This site on L-rhamnose mutarotase poses a mixed chemical problem. Its helices and loops set alanines, prolines and other nonpolar residues among charged ones, so a binder has to cover greasy surface while leaving charges access to water or a partner. The binder here is an antibody Fv. All structures and effects on binding are computed, with no experimental measurement behind them.

Target: MQQHVLMIDLVDDETMIGEYVAWHASGAVPASVISSIRDSGITAMNIYRVANRLAMVIEVTDDFSFKSKAVSDREDPDVVAWEALMARFQRPLPCAEPGEKWVIGELIFNLTATS

Starting design: VH: EVKLHQSGAELVNPGASVKISCKAPGYSQTPNVIEWVKQRPGHGLEWIGEIFLKSGKKNYNEKFKDKATFTADTSSNTAYMQLSSLTSDDSAVYYCAKFPYFYWGQGTTVTVSS VL: DIELTQSPSSMYASLGERVTITCKASQDIWEFVNWFQQKPGKSPKTLIYHSDYLADGVPSRFSGSGSGQDYSLIISSLEFEDMGIYYCLQQREVPLTFGGGTKLELK

H: and L: mark the antibody's heavy and light chains, numbered sequentially rather than by an antibody scheme; unprefixed residues are the target's. Each trial modifies the parent sequence, the best design so far, which changes only when a variant improves on it.

## Trial 1: H:99 and L:30

What follows from changing H:phenylalanine 99 to methionine and L:tryptophan 30 to glutamine?

Prediction: Binding weakens greatly. In the parent sequence, H:Phe99 in CDR-H3 rests against Ala84, Leu85 and Arg88, while L:Trp30 in CDR-L1 spans Ala87, Gln90, Pro92, Gly99 and Lys101. Without both rings, no reliable pose emerges, and neither loss can be singled out.

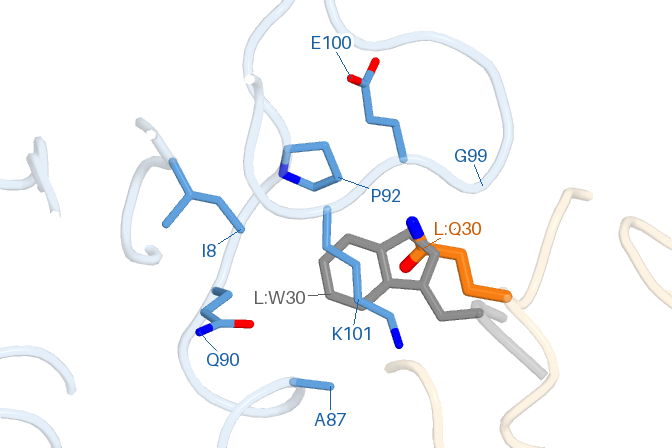
L:tryptophan 30 (gray) to glutamine (orange), with target residues including Ala87, Pro92 and Lys101 in blue. In every panel, a dashed line is a polar contact in that particular model; the text counts only contacts that most of the models share.

## Trial 2: H:101

Does changing H:tyrosine 101 to leucine matter?

Prediction: It is harmless but no improvement. This CDR-H3 tyrosine touches Pro77 and Ala81 and hydrogen-bonds to the Pro77 backbone; leucine only grazes Val80. Those contacts seem dispensable, or are offset as L:Tyr53 meets Arg74.

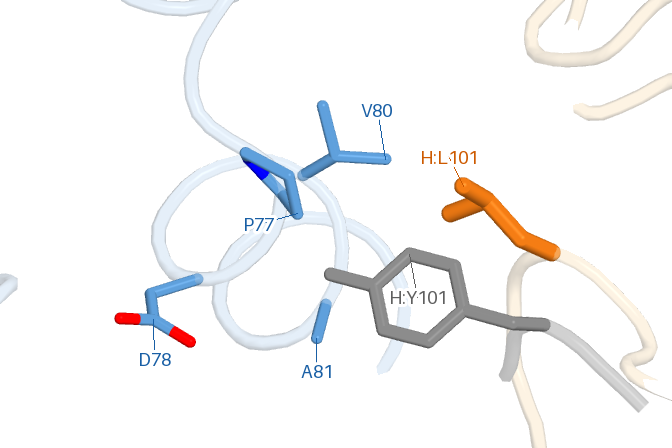
H:tyrosine 101 to leucine, near Pro77, Val80 and Ala81.

## Trial 3: H:99

How does H:phenylalanine 99 to leucine fare?

Prediction: It weakens binding. Leucine loses Ala84 and Leu85 and scarcely reaches Arg88. Although still hydrophobic, it apparently cannot cover the helix as a flat ring does.

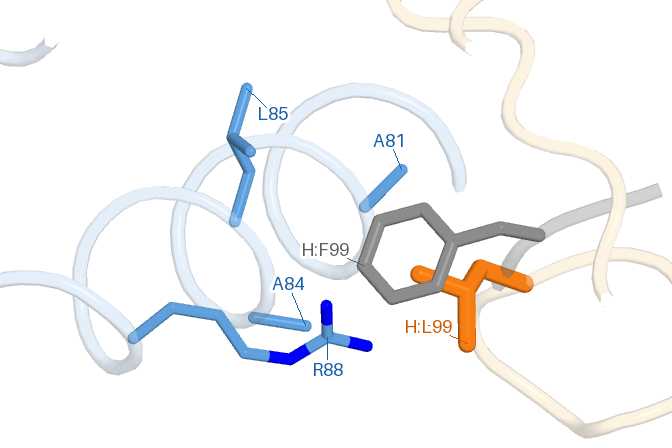
H:phenylalanine 99 to leucine, beside Ala84, Leu85 and Arg88.

## Trial 4: L:31 and L:52

What about L:glutamate 31 to methionine with L:aspartate 52 to lysine?

Prediction: The pair is harmful. Both acids, in CDR-L1 and CDR-L2, form salt bridges with Arg74, and neither replacement keeps a steady target contact. Lost charge pairing is a likely cause, though the individual shares are unknown.

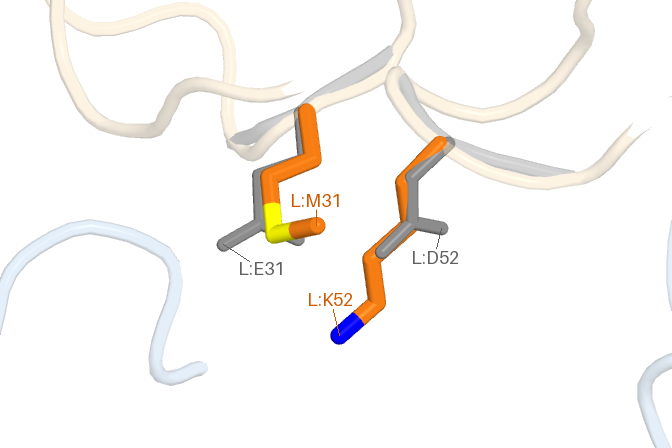
L:glutamate 31 to methionine and L:aspartate 52 to lysine, with the old binder overlaid on the new pose and no target residue close enough to draw.

## Trial 5: L:96

What happens on changing L:leucine 96 to phenylalanine?

Prediction: Binding strengthens, and the variant becomes the parent sequence. From CDR-L3, leucine only brushes Arg88, whereas phenylalanine lies against it. An aromatic face probably suits arginine's long chain and flat, charged tip.

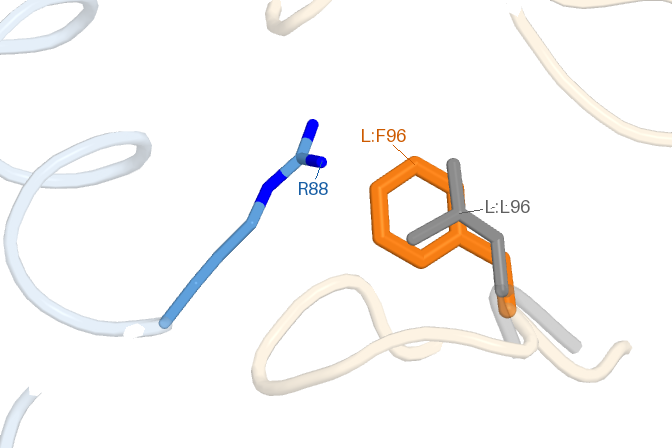
L:leucine 96 to phenylalanine, beside Arg88.

## Trial 6: H:28 and H:30

What comes of H:serine 28 to threonine with H:threonine 30 to serine?

Prediction: The pair is helpful and is carried forward. Position H:28 makes no steady contact either way, while H:30, in CDR-H1, moves from Asp78 and Ala81 to Pro30. H:Pro31 trades Trp23 for Ala81 and Leu85, and H:Phe99 gains Ala81. The loop may settle better, but neither substitution is tested alone.

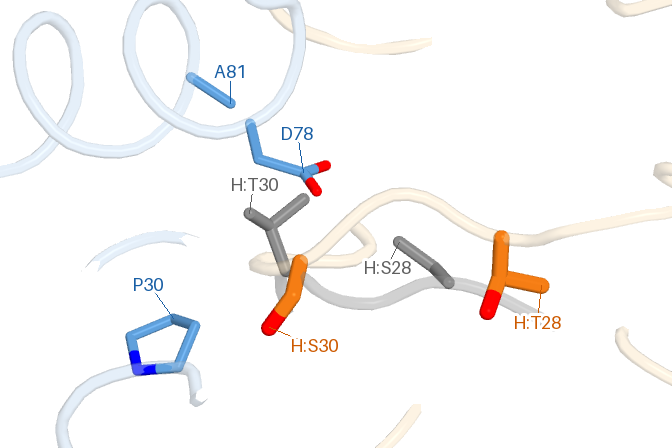
H:serine 28 to threonine and H:threonine 30 to serine, with Pro30, Asp78 and Ala81.

## Trial 7: H:99

In this updated background, what does H:phenylalanine 99 to leucine do?

Prediction: It weakens binding sharply. The ring now covers Ala81, Ala84, Leu85 and Arg88, and leucine yields no dependable pose. This reinforces the inference that the ring is an anchor.

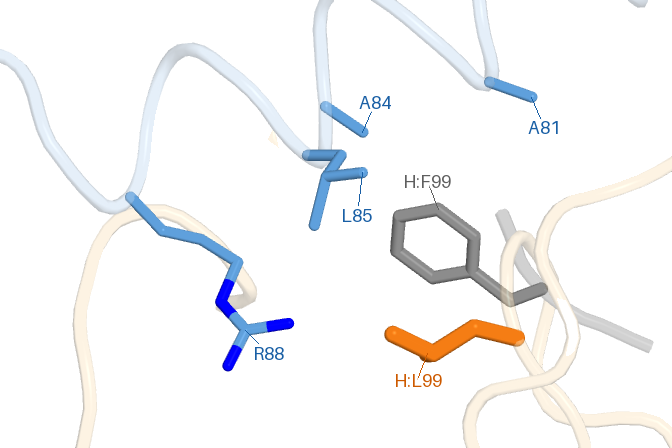
H:phenylalanine 99 to leucine, with Ala81, Ala84, Leu85 and Arg88.

## Trial 8: H:31

How does H:proline 31 to valine compare?

Prediction: It scores above the parent sequence and replaces it. Valine retains Ala81 and Leu85 and adds Trp82. Its branched side chain plausibly fills this nonpolar patch better, and the CDR-H1 backbone may also gain freedom.

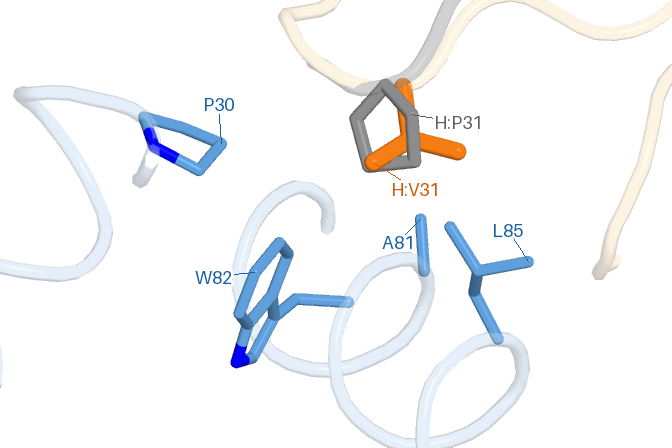
H:proline 31 to valine, near Ala81, Trp82 and Leu85.

## Trial 9: L:92

What is the effect of L:arginine 92 to tryptophan?

Prediction: It is harmful. The CDR-L3 arginine hydrogen-bonds to the backbones of Ala87 and Gln90; tryptophan instead leans on Arg91. Elsewhere, H:Glu35 regains a salt bridge with Arg88, but packing on Pro77, Ala81 and Ala87 is lost. The bulky ring may disturb the fit.

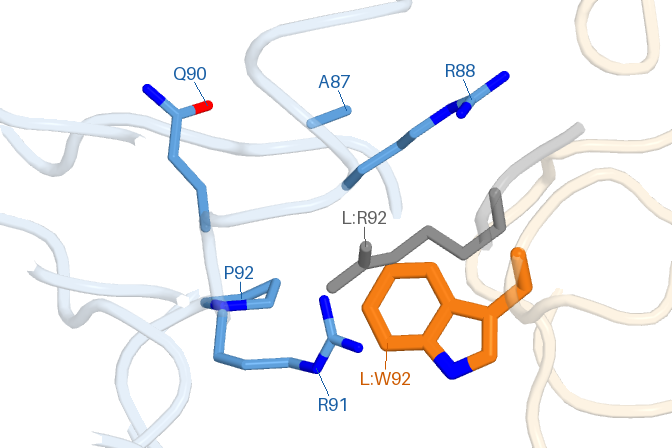
L:arginine 92 to tryptophan, near Ala87, Gln90 and Arg91.

## Trial 10: L:30

Does changing L:tryptophan 30 to tyrosine make a difference?

Prediction: Binding is essentially unchanged, so the parent sequence stands. Of tryptophan's broad footprint, tyrosine keeps only Pro92. New hydrogen bonds, from L:Glu31 to the Gly99 backbone and L:Arg92 to the Arg88 backbone, may compensate.

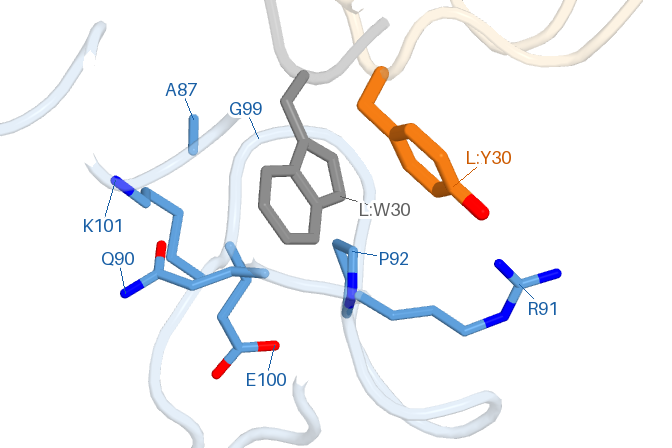
L:tryptophan 30 to tyrosine, near Ala87, Pro92 and Gly99.

## Trial 11: L:92

And L:arginine 92 to tyrosine?

Prediction: This weakens binding. Like tryptophan, tyrosine exchanges the backbone hydrogen bonds for contact with Arg91, while H:Phe99 loses Ala81 and L:Trp30 loses Ala87. A ring seems a poor trade here.

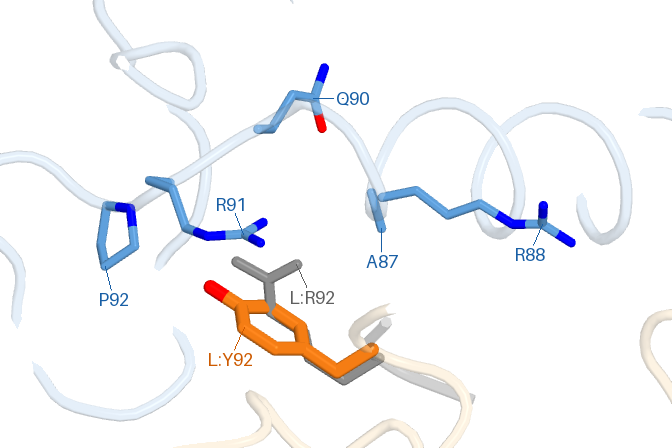
L:arginine 92 to tyrosine, near Ala87, Gln90 and Arg91.

## Trial 12: H:50 and L:50

What results from H:glutamate 50 to glutamine with L:histidine 50 to aspartate?

Prediction: The variant scores far below the parent sequence. H:Glu50 in CDR-H2 forms a salt bridge with Arg88, while L:His50 in CDR-L2 just grazes Lys101. The variant has no trustworthy pose. Neutralizing the glutamate is a plausible cause, but the new aspartate could contribute.

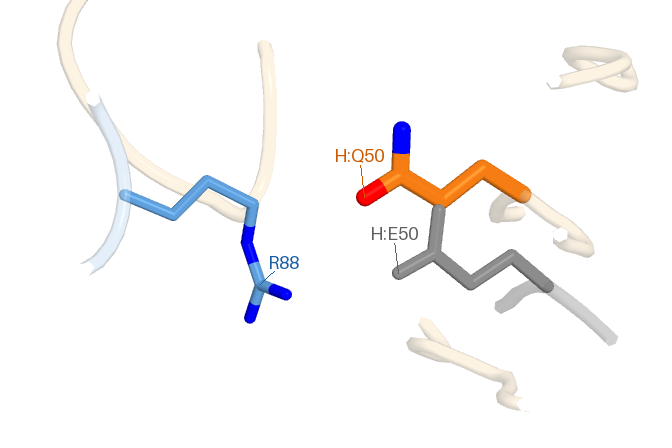
H:glutamate 50 to glutamine, beside Arg88.

## Trial 13: L:30, L:32 and L:92

How do L:tryptophan 30 to tyrosine, L:phenylalanine 32 to asparagine and L:arginine 92 to leucine work together?

Prediction: They strengthen binding, and all are kept. L:Tyr30 narrows its footprint to Arg91 and Pro92. L:Asn32 only skims Ala87, where phenylalanine covers Ala84 and Ala87. L:Leu92 gives up the backbone hydrogen bonds to rest on Arg91. Meanwhile, H:Glu35 pairs with Arg88 and L:Glu31 bonds to the Gly99 backbone.

Smaller side chains may fit better collectively, though none earns individual credit. Evidently the hydrogen bonds from L:Arg92 are not essential.

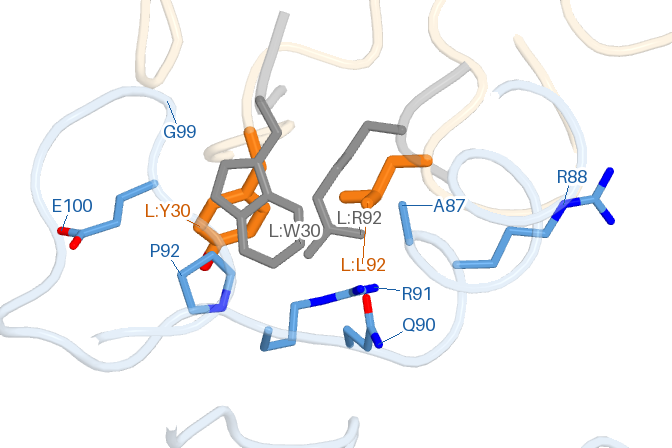
L:tryptophan 30 to tyrosine and L:arginine 92 to leucine, near Ala87, Arg91 and Pro92.

## Trial 14: H:50

What does changing H:glutamate 50 to lysine do?

Prediction: It is severely harmful. The acid that pairs with Arg88 becomes a positive charge, and no credible pose remains. Repulsion may add to the loss of the salt bridge; together with the glutamine variant, this suggests a need for negative charge.

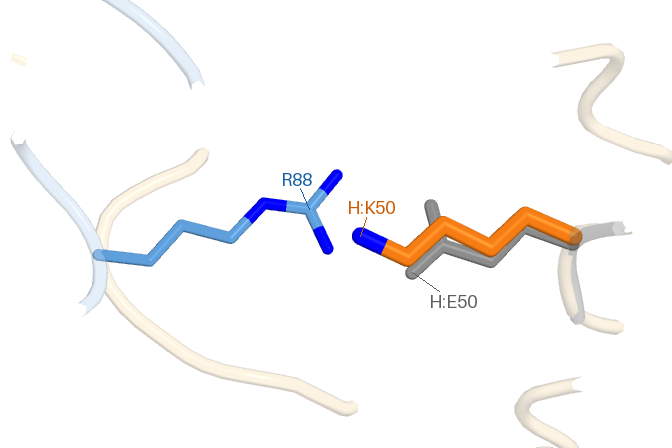
H:glutamate 50 to lysine beside Arg88, with the variant overlaid on the earlier design's pose.

## Trial 15: H:52, H:57 and H:101

What follows from H:phenylalanine 52 to tryptophan, H:lysine 57 to leucine and H:tyrosine 101 to glutamine?

Prediction: Binding weakens. In CDR-H2, H:Trp52 preserves the contacts with Trp23 and Leu85, but H:Leu57 cannot keep lysine's salt bridge with Glu19. H:Gln101 hardly reaches Val80, which tyrosine now packs against, and framework L:Tyr49 also leaves it. Any of these changes could contribute.

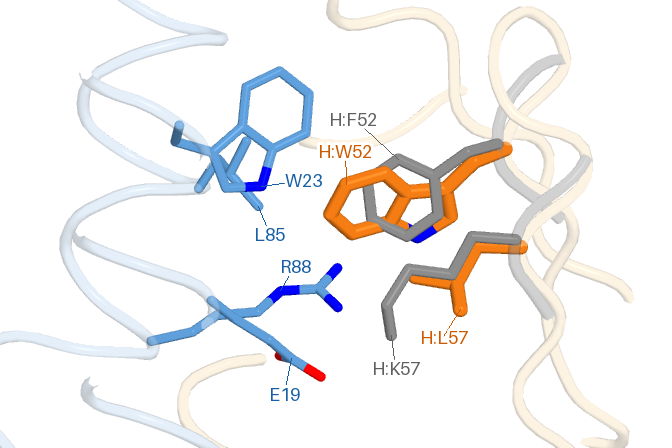
H:phenylalanine 52 to tryptophan and H:lysine 57 to leucine, with Glu19, Trp23 and Leu85.

## Trial 16: L:30, L:92 and L:96

What about L:tyrosine 30 to glutamine, L:leucine 92 to tryptophan and L:phenylalanine 96 to glutamine?

Prediction: The set weakens binding substantially. L:Gln30 keeps Pro92 but loses Arg91, L:Trp92 stays on Arg91, and L:Gln96 has little contact with Arg88. The H:Glu35 salt bridge and L:Glu31 hydrogen bond also disappear. The result fits earlier hints favoring rings at L:30 and L:96 but not L:92, without isolating any of them.

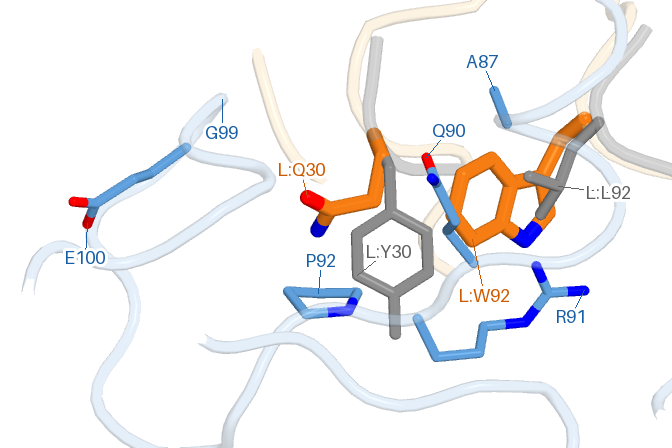
L:tyrosine 30 to glutamine and L:leucine 92 to tryptophan, near Arg91, Pro92 and Gly99.

## Trial 17: H:52, L:53 and L:94

How do H:phenylalanine 52 to valine, L:tyrosine 53 to phenylalanine and L:valine 94 to phenylalanine fare?

Prediction: They score below the parent sequence. H:Val52 loses Trp23 and Leu85, probably for lack of reach, while L:Phe53 keeps tyrosine's contact with Arg74. L:Phe94 presses on Arg88, which valine only brushes, but L:Phe96 loses it. The combination may thus uncover one patch while merely swapping rings at another.

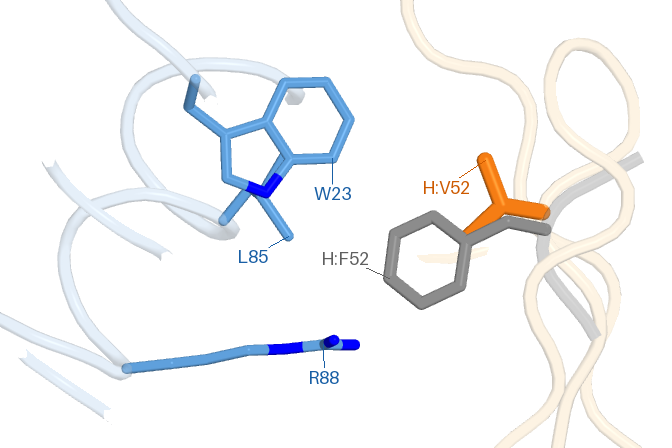
H:phenylalanine 52 to valine, near Trp23 and Leu85.

## Trial 18: H:30

Does changing H:serine 30 to glycine matter?

Prediction: It is harmless, without a gain, so serine stays. Serine rests on Pro30 and Asp78; glycine only skims these and Ser32, and H:Val31 loses Ala81. The serine side chain appears to contribute little.

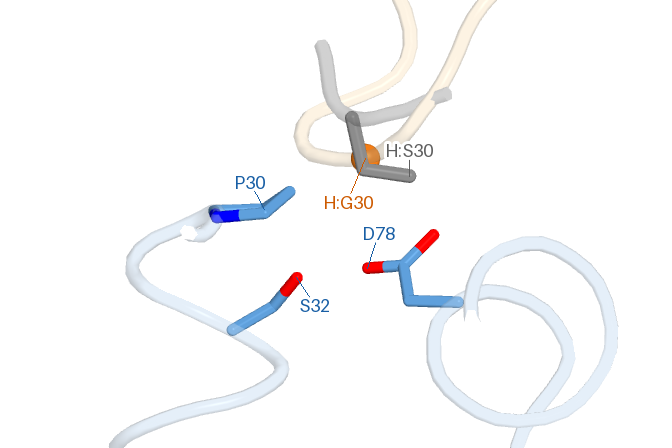
H:serine 30 to glycine, near Pro30, Ser32 and Asp78.

## What the target favors

The best design comes from trial 13 and includes the substitutions from trials 5, 6 and 8. It is predicted to bind far better than the start, with a confidently modelled interface.

Final design: VH: EVKLHQSGAELVNPGASVKISCKAPGYTQSVNVIEWVKQRPGHGLEWIGEIFLKSGKKNYNEKFKDKATFTADTSSNTAYMQLSSLTSDDSAVYYCAKFPYFYWGQGTTVTVSS VL: DIELTQSPSSMYASLGERVTITCKASQDIYENVNWFQQKPGKSPKTLIYHSDYLADGVPSRFSGSGSGQDYSLIISSLEFEDMGIYYCLQQLEVPFTFGGGTKLELK

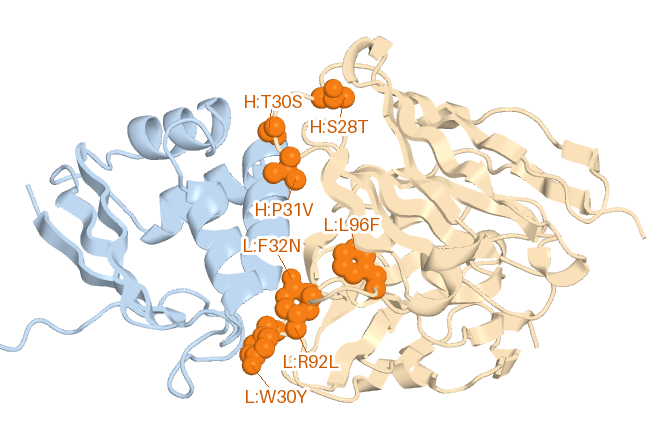
The whole final complex, with the target pale blue, the binder pale orange and side chains that differ from the start as orange spheres.

The predictions favor surrounding Arg88 with acids at H:35 and H:50 and phenylalanines at H:99 and L:96. The neighboring nonpolar surface suits the H:Phe99 ring over Ala84 and Leu85, and valine at H:31 against Ala81, Trp82 and Leu85. With less certainty, because the evidence comes from combined substitutions, they favor an aromatic at H:52 over Trp23, lysine at H:57 opposite Glu19, and L:Tyr30 and L:Leu92 alongside L:Asn32 near the Arg91 loop.

Positions H:30 and H:101 appear more forgiving. The clearest things to avoid, by these predictions, are leucine at H:99, positive charge at H:50 and bulky aromatics at L:92. Replacing both L:Glu31 and L:Asp52 is also disfavored, although their original salt bridges with Arg74 do not persist in the final model.